# Nanobody swaps against a DUF739 family protein

Our target is a DUF739 family protein from Eubacteriales: MSNEICFNYDKLKGKIKEKCDTHSNFAKQMGWSTTTMTAKINNSSDFSQSEIFKAVDILGLNTADISTYFFTPKV

Our starting nanobody, numbered sequentially along its chain, is: EVQLVESGGGLVQAGGSLRLSCAASGFTSTILLTDWYRQAPGKQRVVVASISGGGDTVYSNSVKGRFTISRDNAKNTVYLQMNSLKPEDTAVYYCAARTYDEALRDFSQYWGQGTQVTVSS

Here is the predicted structure of the unmutated complex.
């Protein structure tokens, strides 16, 4: 049982596949190692403000969708 | 100034109910997520329930089925309905909100002051 909120990134992963094909390609565009990418997606590390905006730009998201992609809570 | 104010705490007998309120004021930002946390004496603060801007809710296993989080957008208030209360629910309950200001492109997190819930056996 986690003492902190985790987030459901399924929609984000789907958008990454659509726009970047792989998590590795997305990570490269973010300037991340594959270890960093894994930590973000598995809730071992949080997205920072600058990381969210960079991801929004890379993936062509609307800022109105930030809650859906980055702040959908997970059990 | 942005403020979160919890209310509705108190002393209640086991099996009873309370409804906590988290009233938000001073927001010009979009609320992305509102959470209820609790902290029992000598314990770390843990999340009990969360509601997203889109209305998705989650609950910790310890409160699932007994607690319900909800939001009234007109009043800018998030509620925690707590039913079937047990002595182990005794804690200070805090609300927290994560926000996004579109004009400033800035994220913030705010905490309330906490409200005490005491469940007697």
């Amino acid at each position: 049982m986690s003492n902190e909120i985790c987030f459901n990134y399924d929609k984000l992963k789907g958008k990454i596949k659509e726009k970047c094909d792989t998590h590795s390609n997305f990570a490269k565009q973010m300037g991340w190692s594959t270890t960093t990418m894994t930590a973000k997606i598995n809730n071992s590390s949080d997205f920072s403000q600058s990381e969210i905006f960079k991801a929004v730009d890379i993936l062509g998201l609307n800022t109105a969708d930030i809650s859906t992609y980055f702040f959908t809570p997970k059990v | 100034e942005v403020q979160l104010v919890e209310s509705g705490g108190g002393l209640v007998q086991a099996g009873g109910s309370l409804r906590l309120s988290c009233a938000a004021s001073g927001f010009t930002s979009t609320i992305l997520l509102t959470d209820w946390y609790r902290q029992a004496p000598g314990k770390q603060r843990v999340v009990v329930a969360s509601i997203s801007g889109g209305g998705d809710t989650v609950y910790s296993n310890s409160v699932k089925g007994r607690f319900t989080i909800s939001r009234d957008n007109a009043k800018n208030t998030v509620y925690l309905q707590m039913n079937s209360l047990k002595p182990e629910d005794t804690a200070v309950y805090y609300c927290a909100a994560r926000t996004y200001d579109e004009a400033l492109r800035d994220f913030s997190q705010y905490w309330g002051q906490g409200t005490q819930v005491t469940v007697s056996s």

Every structure and binding effect here is predicted by computation, with nothing measured experimentally.

## p.Asp106Asn and p.Phe107Asn

With p.Asp106Asn and p.Phe107Asn in CDR3, the binder is predicted to underperform the start, our incumbent. Asp106 only grazes target Gln49, but Phe107 lies against target Gln49, Ile52, Phe53, Ile66 and Phe71. The variant cannot be placed reliably. Polar asparagine may suit that greasy patch poorly, though either swap could be responsible.

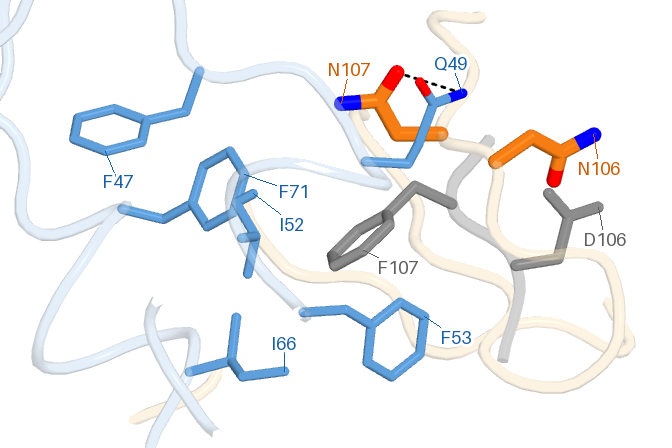
The p.Phe107Asn and p.Asp106Asn swaps, old side chains gray and new orange, with target Gln49, Ile52, Phe53 and Phe71 in blue. Throughout, dashed lines are the polar contacts of just the one model drawn; a bond that most other predictions lack is treated as absent in the text.

## p.Tyr100Asp and p.Arg105Val

For p.Tyr100Asp with p.Arg105Val, predicted binding is weakened relative to the incumbent. Both original CDR3 residues rest on target Phe53. Tyr100 also reaches target Thr63 and Ile66, while the Arg105 backbone hydrogen-bonds to target Gln49. No dependable pose emerges, but a carboxylate beside hydrophobic residues is a plausible liability.

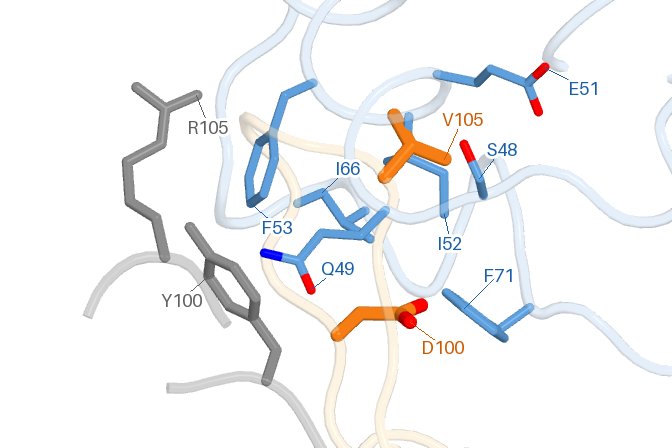
The p.Arg105Val and p.Tyr100Asp variant laid onto the earlier pose, with target Gln49, Phe53 and Ile66.

## p.Leu32Val and p.Arg105Asn

Here is the call for p.Leu32Val with p.Arg105Asn: predicted binding is down. Leu32, in CDR1, sits against target Ser67 and Phe71, its backbone hydrogen-bonding to that serine. Both swaps shorten side chains that touch the target, so perhaps they fall short, but the new pose is uncertain.

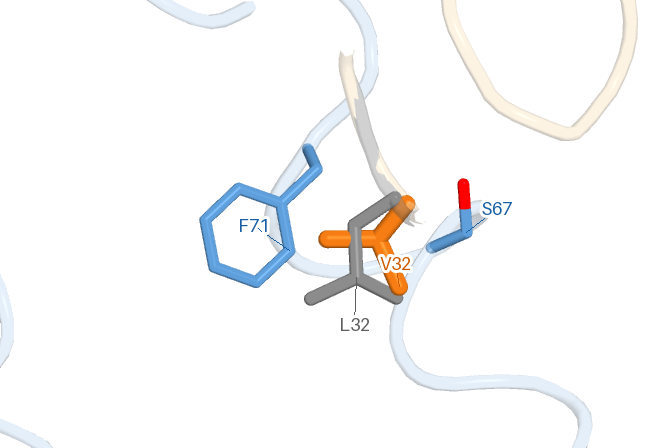
The p.Leu32Val swap beside target Ser67 and Phe71.

## p.Ser50Gly and p.Asp56Ser

The p.Ser50Gly, p.Asp56Ser variant's predicted affinity is about maintained, and the incumbent stays. In CDR2, Ser50 leans on target Pro73 and Asp56 on target Thr72. Their smaller replacements only brush the target, while framework Val47 picks up target Asn3 and Glu4. Neither original side chain seems essential.

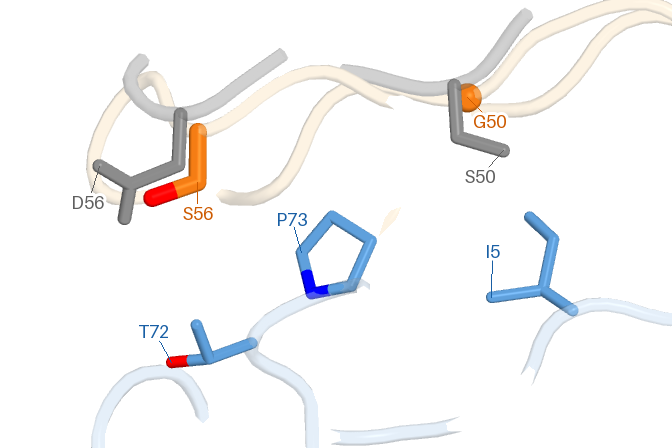
The p.Asp56Ser and p.Ser50Gly swaps with target Ile5, Thr72 and Pro73.

## p.Leu33Ile and p.Tyr100Leu

With p.Leu33Ile and p.Tyr100Leu in place, the modelled binder outperforms the incumbent, and we carry both forward. Leu100 keeps tyrosine's contacts with target Phe53, Thr63 and Ile66, suggesting that an aliphatic side chain suffices there. In CDR1, Ile33 keeps target Pro73 but loses Phe7. Binder Glu102 now nestles against target Thr63, yet the contacts offer no clear reason for the gain.

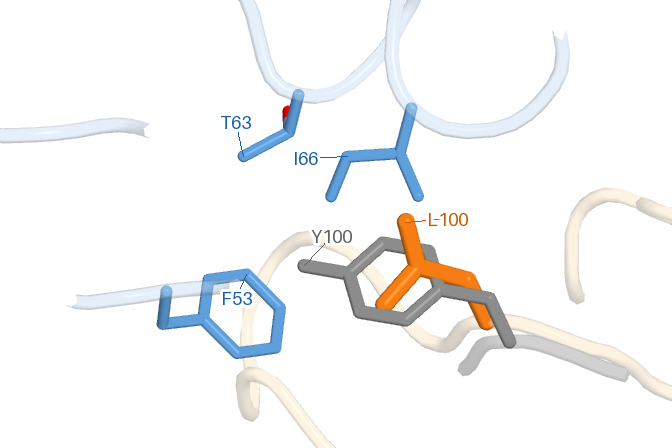
The p.Tyr100Leu swap with target Phe53, Thr63 and Ile66.

## p.Ser52Asn

With p.Ser52Asn, the binder is expected to outbind the incumbent, so this design takes over. Ser52, in CDR2, hardly reaches the target. Asparagine lies against target Phe71 and Pro73, hydrogen-bonding to Thr72 and the Phe71 backbone. This swap comes alone, so it earns the credit: its longer amide probably reaches partners that serine cannot.

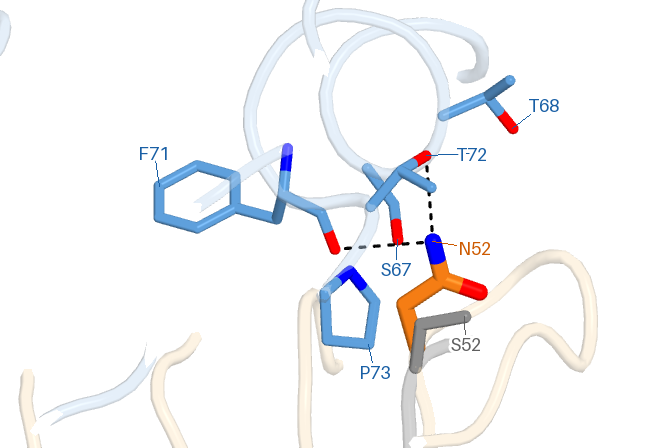
The p.Ser52Asn swap with target Phe71, Thr72 and Pro73.

## p.Leu100Val and p.Arg105Tyr

For p.Leu100Val with p.Arg105Tyr, computed binding is weaker than the incumbent's. Both positions still touch target Phe53. However, Arg105 by now forms a salt bridge with target Asp57, which neutral tyrosine cannot replace. That is a likely cost, although binder Glu102 also loses its hydrogen bond to target Thr63.

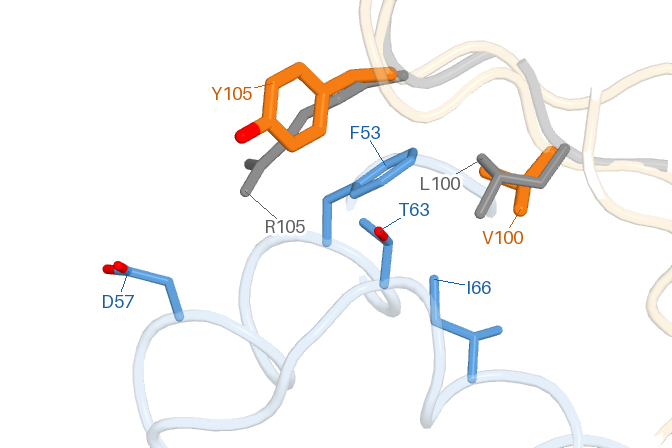
The p.Arg105Tyr and p.Leu100Val swaps with target Phe53, Asp57, Thr63 and Ile66.

## p.Val58Tyr and p.Phe107Val

The call for p.Val58Tyr with p.Phe107Val is that predicted binding is up, and both join the incumbent. In CDR2, Tyr58 keeps target Pro73 and trades Lys74 and Val75 for Ile5. Val107 retains its packing and backbone hydrogen bond with target Gln49 but gives up Ile52, Phe53 and Phe71. Elsewhere, binder Val47 gains a backbone hydrogen bond with target Asn3. Perhaps the binder seats better overall, though we cannot say which swap helps.

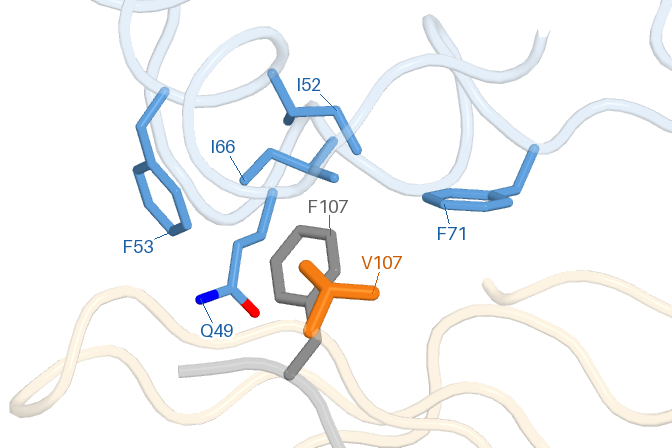
The p.Phe107Val swap with target Gln49, Ile52, Phe53 and Phe71.

## p.Leu32Tyr and p.Thr57Trp

The p.Leu32Tyr, p.Thr57Trp variant's predicted affinity falls sharply. Leu32 fits against target Ile66, Ser67 and Phe71, whereas Thr57, in CDR2, merely skims target Pro73 and Val75. We have no trustworthy pose afterward. Crowding at position 32 is plausible, but the tryptophan may contribute.

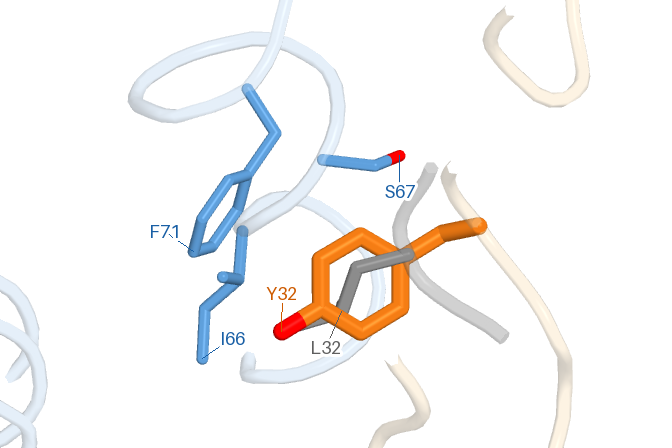
The p.Leu32Tyr swap with target Ile66, Ser67 and Phe71.

## p.Ile33Leu and p.Tyr58Asn

With p.Ile33Leu and p.Tyr58Asn in place, the modelled binder underperforms the incumbent. Here either residue at position 33 touches target Phe7, Phe71 and Pro73. Asn58 gains a hydrogen bond to the target's Lys74 backbone but loses Ile5. The tyrosine ring's hydrophobic contact may be worth more than that bond.

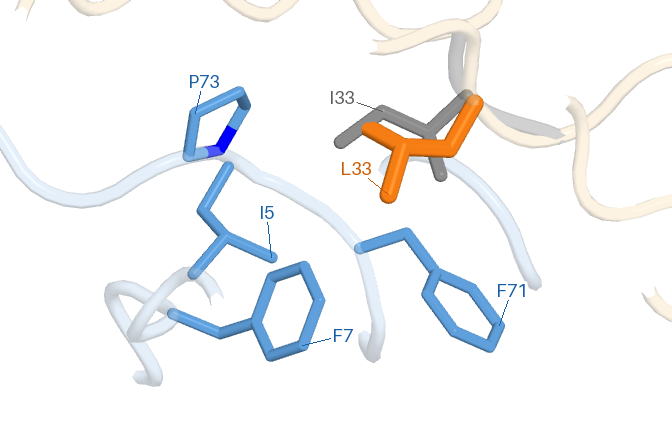
The p.Ile33Leu swap with target Ile5, Phe7, Phe71 and Pro73.

## p.Asn52Met and p.Leu100Val

With p.Asn52Met and p.Leu100Val, the binder is predicted to fall far behind the incumbent. Met52 touches target Ser67, Thr68 and Thr72, but lacks the amide that bonded to Phe71 and Thr72. Val100 keeps target Phe53 and loses Ile66. The pose shifts, and binder Leu32 loses its packing against target Ser67 and Phe71, perhaps because the lost bonds held the binder in register.

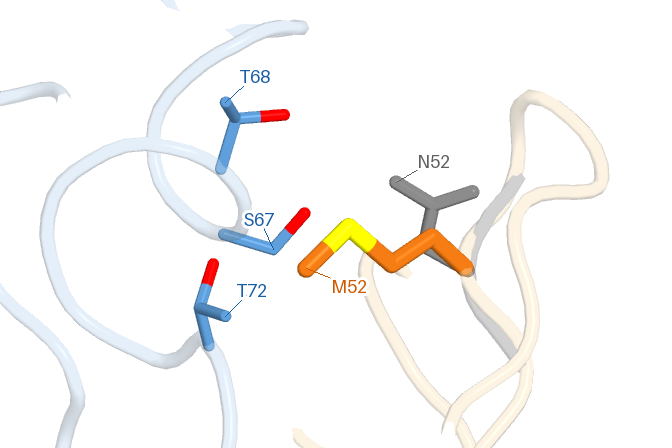
The p.Asn52Met swap, with the old binder laid onto the new pose, beside target Ser67, Thr68 and Thr72.

## p.Leu100Val and p.Asp106Lys

For p.Leu100Val with p.Asp106Lys, predicted binding is improved, giving us a new incumbent. Val100 keeps target Phe53 and exchanges Ile66 for Thr63. Lys106 gives up aspartate's hydrogen bond to target Gln49 and makes only glancing contact. These contacts do not explain the gain. Notice, though, that Val100 also appears in two losing designs, which points suspicion at its partners there.

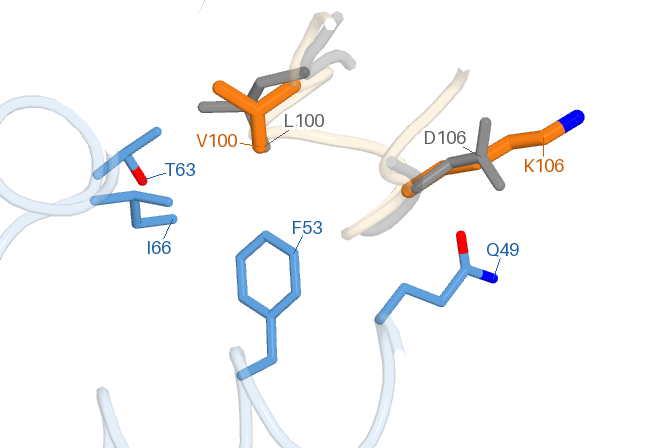
The p.Leu100Val and p.Asp106Lys swaps with target Gln49, Phe53, Thr63 and Ile66.

## p.Asn52Ile

Here is the call for p.Asn52Ile: predicted binding is far down. Isoleucine loses the hydrogen bonds to target Phe71 and Thr72 and scarcely meets Ser67 and Thr68. As with methionine, the pose shifts. This time the swap is alone, strengthening the inference that position 52 is a polar anchor.

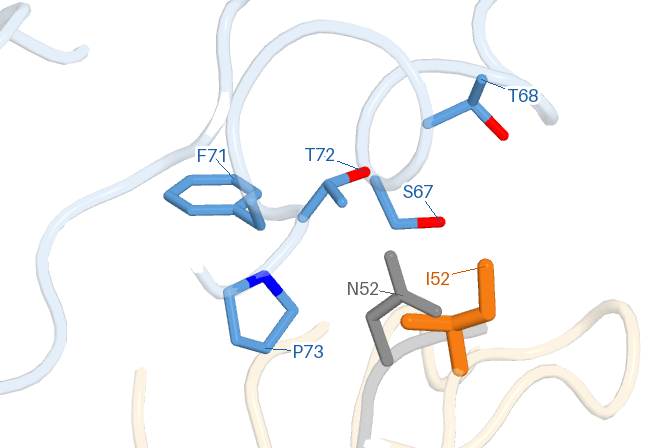
The p.Asn52Ile swap with target Ser67, Thr68, Phe71 and Thr72.

## p.Leu32Trp

The p.Leu32Trp variant's computed affinity decreases greatly. Leucine lies against target Ile66, Ser67 and Phe71, and with tryptophan no convincing pose is found. The bulky indole probably does not fit, which agrees with the earlier design carrying tyrosine here.

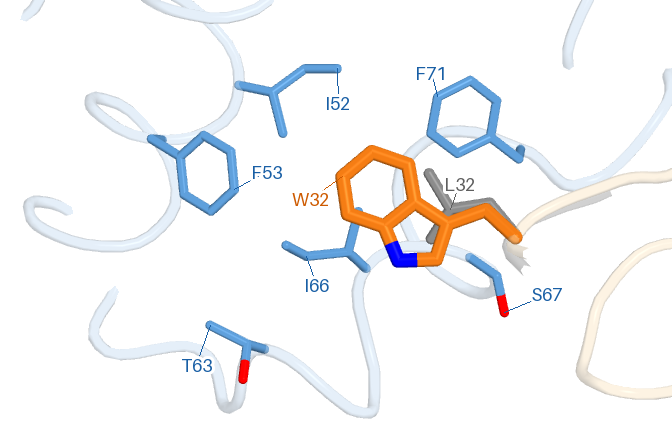
The p.Leu32Trp swap with target Phe53, Ile66, Ser67 and Phe71.

## p.Val107His

With p.Val107His in place, the modelled binder underperforms the incumbent. Where valine engages target Gln49, histidine hydrogen-bonds to the backbones of target Phe47, Ser48 and Gln49 and also touches Ile52. Yet binder Asn52 loses its hydrogen bond to target Thr72, and binder Asp56 loses its packing there. The local gains may come at CDR2's expense.

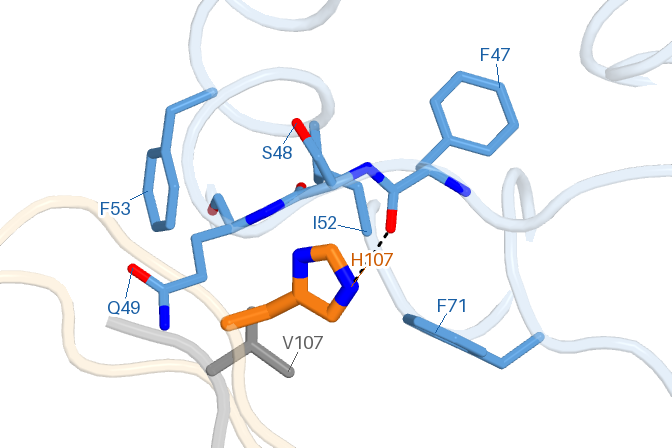
The p.Val107His swap with target Phe47, Ser48, Gln49 and Ile52.

## p.Val100Pro and p.Arg105Gly

For p.Val100Pro with p.Arg105Gly, predicted binding is greatly weakened. Pro100 keeps target Phe53 and Thr63, but Gly105 loses the salt bridge to target Asp57 and only grazes Phe53. Beyond that loss, rigid proline and flexible glycine could each disturb the shape of CDR3.

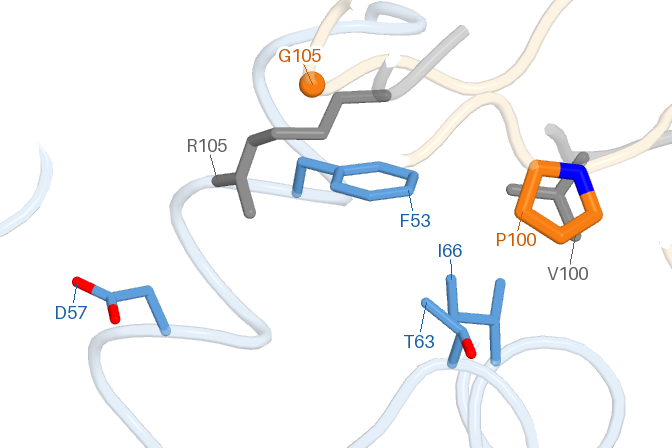
The p.Val100Pro and p.Arg105Gly swaps with target Phe53, Asp57 and Thr63.

## p.Thr57Ile and p.Glu102Pro

The call for p.Thr57Ile with p.Glu102Pro is that predicted binding is roughly flat, so the incumbent stays. Ile57, like threonine, only skims target Pro73 and Val75, while Pro102, like glutamate, rests on target Thr63. Neither the hydroxyl nor the charge seems to matter much.

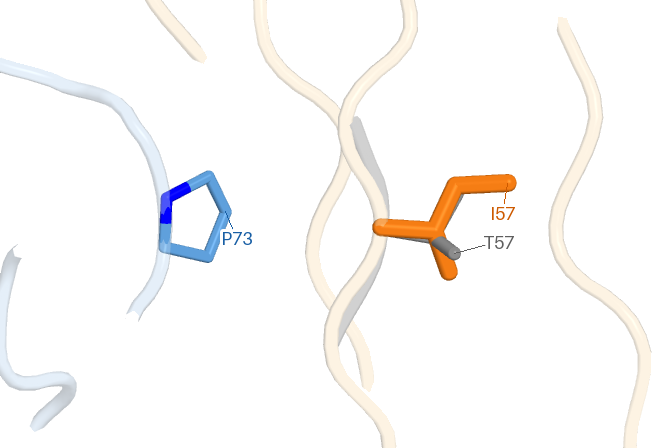
The p.Thr57Ile swap beside target Pro73.

## The swaps carried forward

Our best design carries p.Leu33Ile, p.Ser52Asn, p.Val58Tyr, p.Tyr100Val, p.Asp106Lys and p.Phe107Val, and is predicted to bind far better than the start.

Its sequence is: EVQLVESGGGLVQAGGSLRLSCAASGFTSTILITDWYRQAPGKQRVVVASINGGGDTYYSNSVKGRFTISRDNAKNTVYLQMNSLKPEDTAVYYCAARTVDEALRKVSQYWGQGTQVTVSS

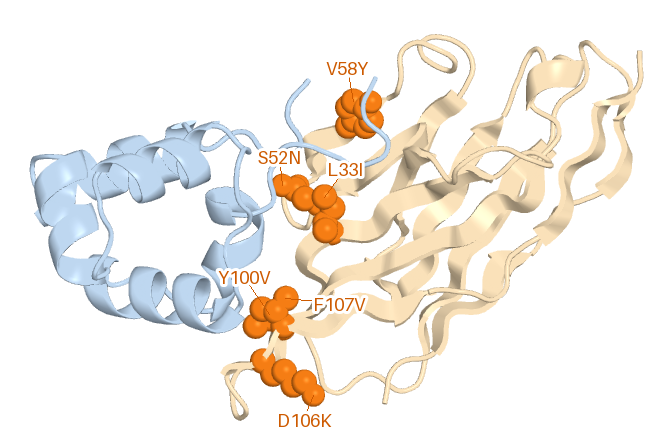
The whole final complex, target pale blue and binder pale orange, with side chains that differ from the start as orange spheres.

So what does this target want? The predictions most clearly favor asparagine at binder position 52, hydrogen-bonding to target Phe71 and Thr72, and leucine at 32, fitted against target Ile66, Ser67 and Phe71.

With less certainty, because the swaps come paired, they favor Ile33 near target Phe71 and an aromatic Tyr58 across target Ile5 and Pro73. In CDR3, they favor a compact aliphatic residue at 100 against target Phe53, Arg105 reaching target Asp57, and a small Val107 whose backbone bonds to target Gln49. Lys106 belongs to the favored combination without an evident role, while binder positions 50, 56, 57 and 102 tolerate some change.

The predictions argue against hydrophobic replacements at 52, aromatic bulk at 32, histidine at 107 and, on paired evidence, giving up the arginine at 105.